The target is glycine cleavage system H protein: MNPNDRSYTREHEWIIVEDAGTRRALVGITHFAQDQLGDIVYFELPKVGDTVAQLGKMGEVESVKAVSDLYSPVSGEVIEINSALTDRPELTNEDPFGEGWLVRVTMSDATELDSLLSAEEYNAFVAEQH

The starting design is a 71-residue minibinder: DDERARIIREVVDERLPGLSDKARSITFAYLRLWLRNGEFDEYLARSRRLTPEEKELAREIYEELEARFEQ

The site on the target spans strand residues Val41, Tyr42, Glu44, Glu60, Glu62, Ser63 and Val67, helical residues Thr86, Asp87, Pro89 and Glu90, and loop residues Asp39, Val64 and Arg88. Every structure and outcome here is a computed prediction, untested by experiment.

## Candidate 1

What does p.Lys22Phe do in the binder's second helix, when the starting design has no reliable pose to show what lysine touches?

The modelled interaction gets weaker, and the starting design remains the current lead. This candidate cannot be placed reliably either, so contacts offer no explanation.

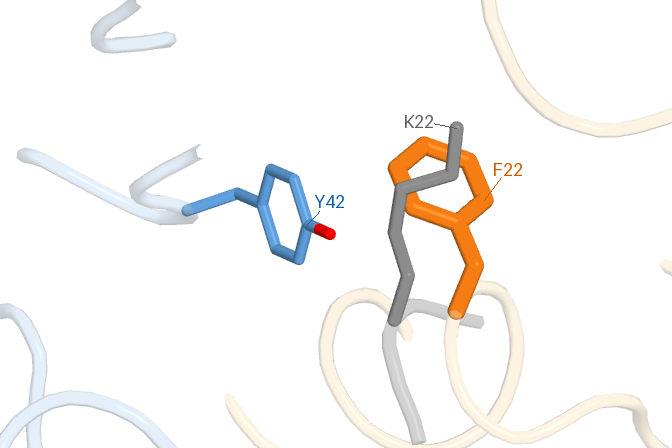
The substitution p.Lys22Phe, with the old side chain gray, the new one orange and target Tyr42 blue. The close-ups each come from a single predicted structure, whose polar contacts are dashed; the discussion ignores those that don't recur across predictions.

## Candidate 2

With the old contacts still unknown, what comes of pairing p.Ala29Asn in helix 2 with p.Arg49Leu in a loop?

Together they strengthen the modelled interaction, and both carry forward. Asn29 hydrogen-bonds to the target's backbone at Val41 and Thr86 and rests against Val41 and Pro89. Leu49 lies against target Tyr42 and Glu62, its backbone hydrogen-bonding to the latter. Either could help settle the pose, so neither gets sole credit.

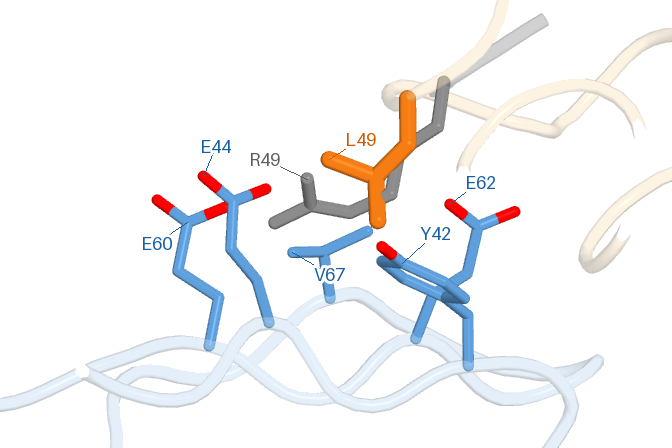
The substitution p.Arg49Leu, with target Tyr42, Glu44, Glu60, Glu62 and Val67.

## Candidate 3

Binder Ile26, in helix 2, leans on target Tyr42. Does moving its branch point, through p.Ile26Leu, matter?

It does: the modelled interaction grows stronger, and Leu26 stays. It still meets Tyr42, while binder Arg32 now approaches the like-charged target Arg88. These contacts do not explain the gain, but leucine may suit the helix better than a beta-branched residue.

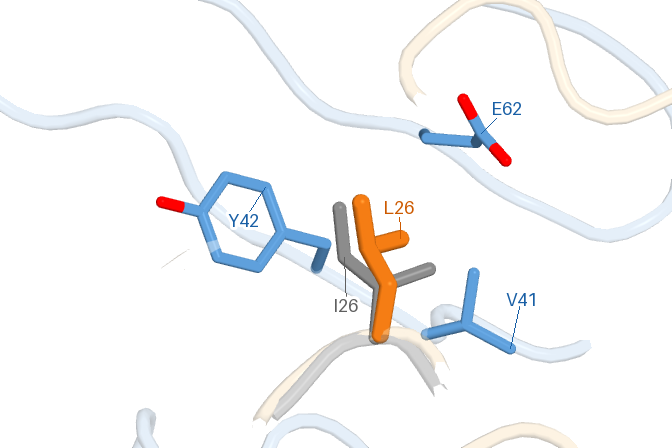
The substitution p.Ile26Leu, with target Val41, Tyr42 and Glu62.

## Candidate 4

In the current lead, Lys22 lies against target Tyr42 and forms a salt bridge with Glu44. How does p.Lys22Val fare?

The modelled interaction becomes much weaker, so lysine stays. Valine still touches Tyr42 but cannot pair with Glu44, a likely cause. Binder Leu26 and Arg46 gain contacts, while Arg48 loses its backbone hydrogen bond to target Glu62.

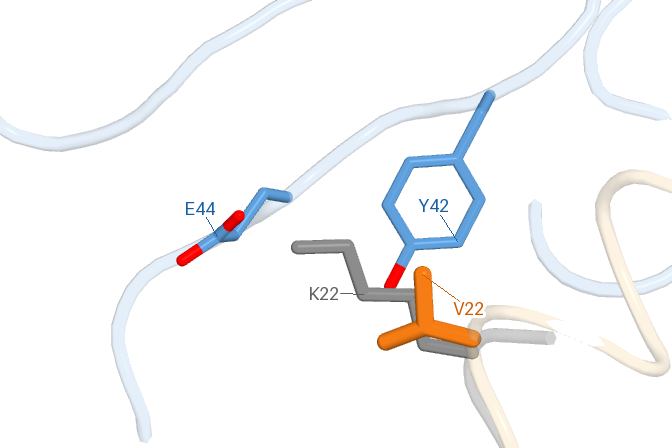
The substitution p.Lys22Val, with target Tyr42 and Glu44.

## Candidate 5

The binder's loop residue Leu19 has no lasting target contact, and Leu26 meets target Tyr42. What follows from p.Leu19Phe with p.Leu26Val?

A weaker modelled interaction follows, and neither is kept. Phe19 finds no partner and Val26 retains Tyr42, but binder Leu49 loses its backbone bond to target Glu62. Beta branching at 26 may again be unfavorable, though Phe19 could contribute.

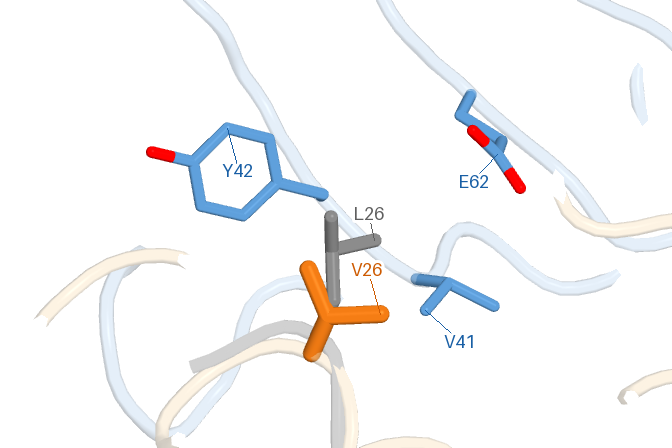
The substitution p.Leu26Val, with target Val41, Tyr42 and Glu62.

## Candidate 6

Binder Asn29 hydrogen-bonds to the target's backbone at both Val41 and Thr86. What happens when p.Asn29His puts a ring there?

This weakens the modelled interaction, so asparagine remains. Histidine touches target Val41, Asp87 and Pro89, but keeps only the Thr86 hydrogen bond. Among several shifts nearby, binder Ser25 loses its own bond to Thr86. The smaller amide probably bridges the two backbone segments better.

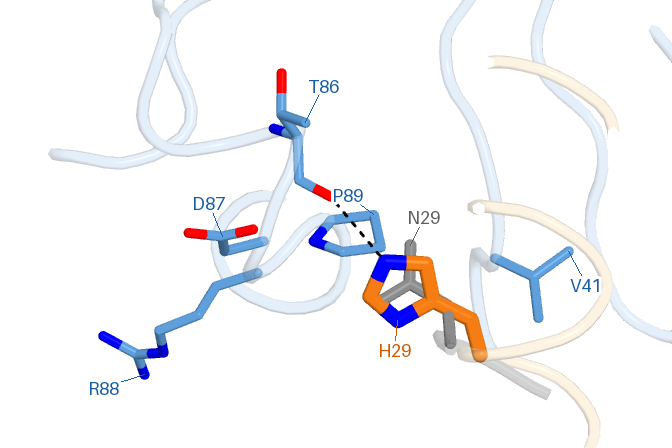
The substitution p.Asn29His, with target Val41, Thr86, Asp87 and Pro89.

## Candidate 7

Binder Leu26 and Leu49 both touch target Tyr42, and Leu49 also meets Glu62. What if both turn aromatic, through p.Leu26Tyr and p.Leu49Tyr?

The modelled interaction is far weaker, and the leucines stay. No dependable pose remains. Crowding around Tyr42 is plausible, but neither ring can be singled out.

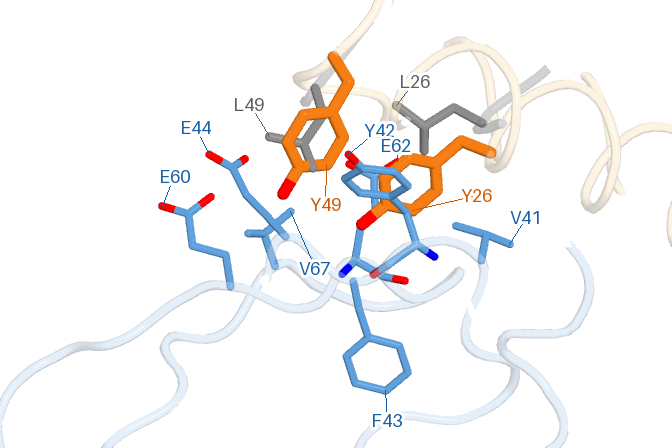
The substitutions p.Leu26Tyr and p.Leu49Tyr laid onto the earlier pose, with target residues including Tyr42 and Glu62.

## Candidate 8

Binder Arg32, in helix 2, bonds to target Asp87's backbone and pairs with Glu90, close to positive Arg88. Binder Tyr43, in helix 3, touches target Val64. What is the net effect of p.Arg32Thr and p.Tyr43Met?

They weaken the modelled interaction greatly, and both are dropped. Met43 keeps the Val64 contact, whereas Thr32 makes no lasting one. Losing the salt bridge and hydrogen bond probably outweighs any relief from repulsion, although methionine may share responsibility.

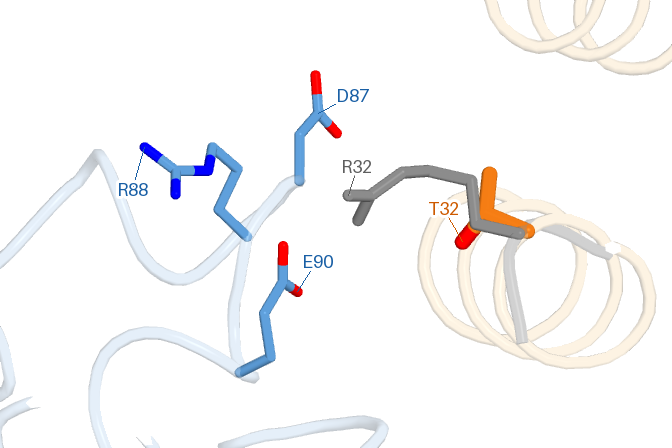
The substitution p.Arg32Thr, with target Asp87, Arg88 and Glu90.

## Candidate 9

Binder Arg9, in helix 1, forms a salt bridge with target Asp87, as binder Lys22 does with Glu44. Where do p.Arg9Lys and p.Lys22Met take the design?

The modelled interaction weakens, leaving the current lead unchanged. Lys9 only grazes Asp87, and Met22 keeps target Tyr42 without Glu44. Binder Arg48 also loses its backbone bond. Either missing salt bridge could matter.

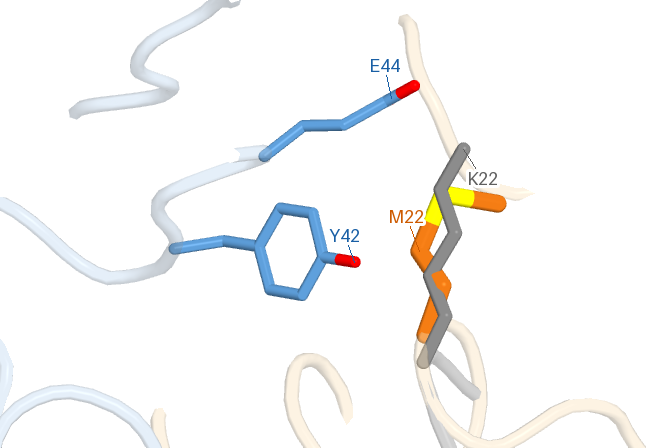
The substitution p.Lys22Met, with target Tyr42 and Glu44.

## Candidate 10

Binder Leu49 sits against target Tyr42 and Glu62, with a backbone bond to the latter. How does the site respond to p.Leu49Phe?

The modelled interaction gets much weaker, so leucine is retained. Phenylalanine adds target Glu60 and Val67 to its neighbors, yet binder positions 48 and 49 both lose their backbone bonds to Glu62. The ring seems to displace the loop.

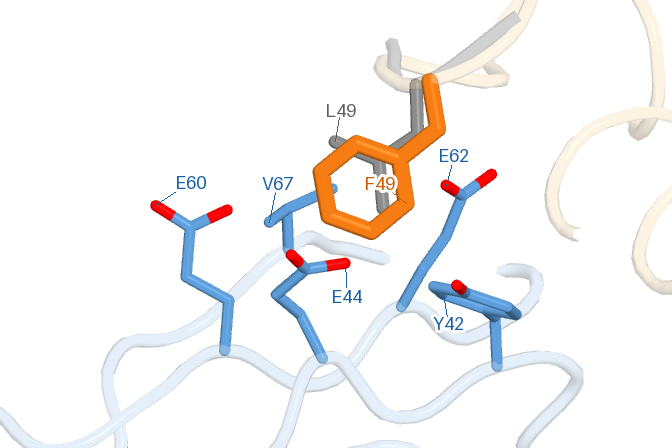
The substitution p.Leu49Phe, with target Tyr42, Glu60, Glu62 and Val67.

## Candidate 11

Binder Arg46, in helix 3, only brushes target Val64. What does a hydrophobic replacement, p.Arg46Ile, do?

It makes the modelled interaction far weaker and is discarded. Isoleucine does settle against Val64, but binder Arg48 loses its backbone bond to target Glu62. A shifted loop, or less positive charge near an acidic surface, may be responsible.

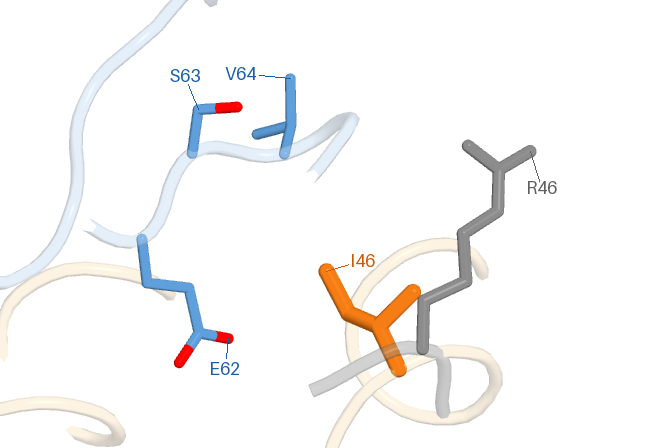
The substitution p.Arg46Ile, with target Glu62, Ser63 and Val64.

## Candidate 12

Binder Leu33, in helix 2, rests against target Asp39. What happens when p.Leu33Val shortens it?

The modelled interaction gets stronger, and this becomes the current lead. Val33 meets target Val64, probably a better partner for a nonpolar side chain than charged aspartate.

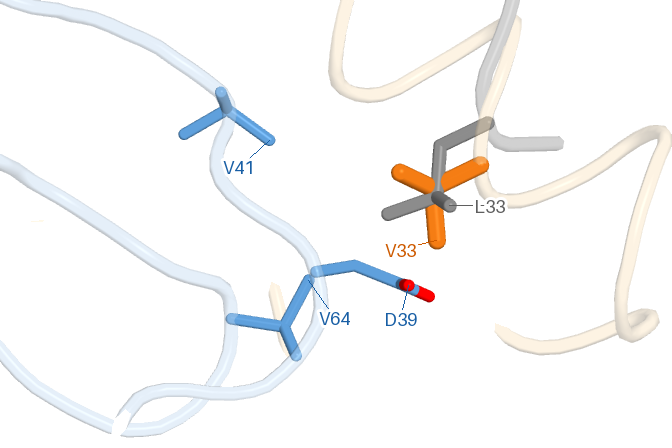
The substitution p.Leu33Val, with target Asp39, Val41 and Val64.

## Candidate 13

Along binder helix 2, Leu26 now touches target Val41 and Tyr42, while Arg36 skims target Asp39. What results from p.Leu26Pro with p.Arg36His?

The modelled interaction weakens sharply, and neither carries forward. The binder can no longer be placed with confidence. Proline, lacking a backbone amide hydrogen, may disrupt the helix, though histidine's part is unresolved.

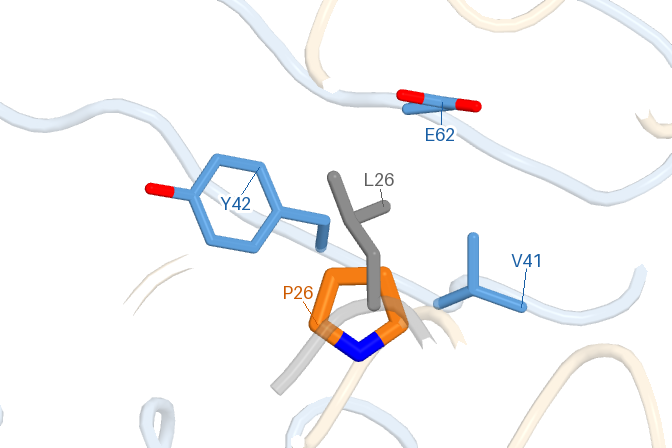
The substitution p.Leu26Pro, with target Val41, Tyr42 and Glu62.

## Candidate 14

Binder Leu49 contacts target Tyr42 and Glu62, with other glutamates nearby. What does a positive charge, p.Leu49Lys, bring?

It brings a much weaker modelled interaction, so leucine stays. Lysine forms salt bridges with target Glu44 and Glu60 and keeps the Glu62 contacts, but leaves Tyr42, and binder Arg48 loses its backbone bond. Nonpolar packing and loop geometry apparently count for more here than added charge pairs.

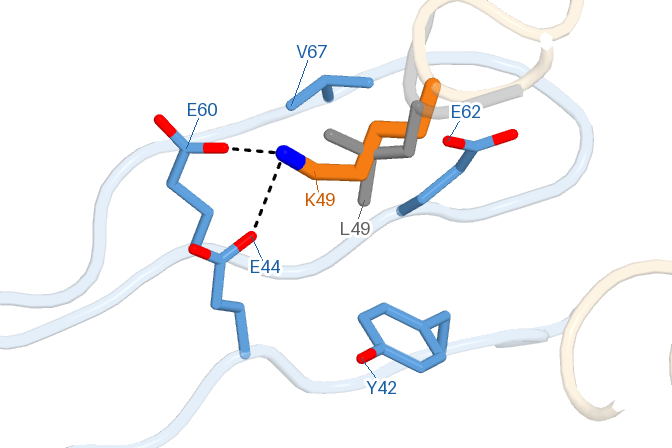
The substitution p.Leu49Lys, with target Tyr42, Glu44, Glu60 and Glu62.

## Candidate 15

Binder Ser25, in helix 2, touches target Tyr42 and bonds to Thr86's backbone. The binder's loop residue Arg48 touches target Val67 and bonds through its backbone to Glu62. How do p.Ser25Glu and p.Arg48Gly fare?

The modelled interaction comes out weaker, and both are set aside. Glu25 touches Tyr42 and Thr86 without the hydrogen bond and approaches the target's negative Asp87. Gly48 keeps its backbone bond but loses Val67. Either set of changes could explain the decline.

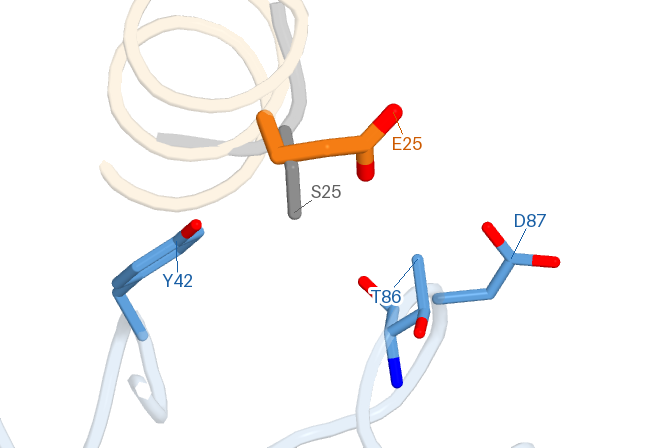
The substitution p.Ser25Glu, with target Tyr42, Thr86 and Asp87.

## Candidate 16

Binder Glu14, in helix 1, has no regular target partner, while Arg32 engages target Glu90 and the backbone of Asp87. What do p.Glu14Arg and p.Arg32Lys change?

The modelled interaction strengthens, and both are kept. Lys32 preserves those contacts and Arg14 finds no partner, so the contacts leave the gain unexplained. A more positive binder might suit this acidic site, but neither substitution is tested alone.

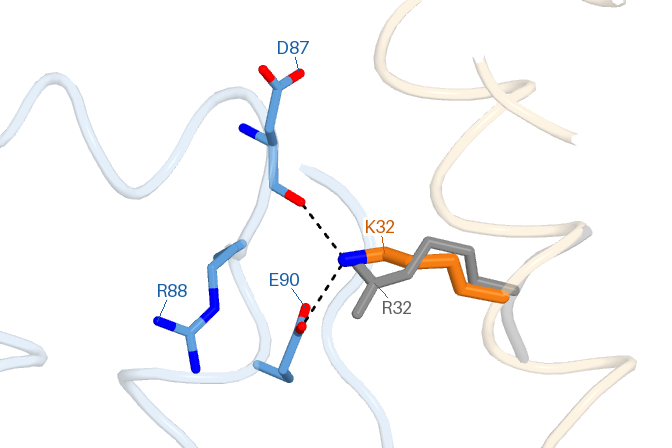
The substitution p.Arg32Lys, with target Asp87, Arg88 and Glu90.

## What the predictions favor

Candidate 16 is the best design overall: DDERARIIREVVDRRLPGLSDKARSLTFNYLKVWLRNGEFDEYLARSRLLTPEEKELAREIYEELEARFEQ

It carries p.Glu14Arg, p.Ile26Leu, p.Ala29Asn, p.Arg32Lys, p.Leu33Val and p.Arg49Leu. Its interface is confidently predicted, and its modelled interaction is far stronger than the starting design's.

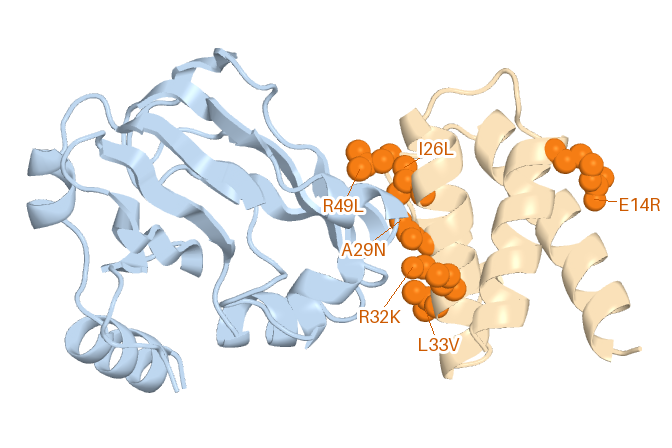
The final complex, with the target pale blue, the binder pale orange and the substituted side chains as orange spheres.

The binder's second helix carries much of the predicted interface, helped by the loop at 47 to 49. The predictions favor leucines at binder positions 26 and 49 around target Tyr42, and a compact valine at 33 against target Val64. Small polar side chains, Ser25 and Asn29, suit the target's backbone.

Around this center, they favor positive binder residues facing target acids: Arg9 with Asp87, Lys22 with Glu44, and Lys32 with Glu90. They disfavor nonpolar replacements at 22, histidine at 29, isoleucine at 46, and a ring or positive charge at 49. Paired substitutions also cast doubt on proline at 26 and an acid at 25. The binder loop's backbone bonds to target Glu62 appear especially worth protecting, since every candidate that loses one has a weaker modelled interaction, even when it gains other contacts.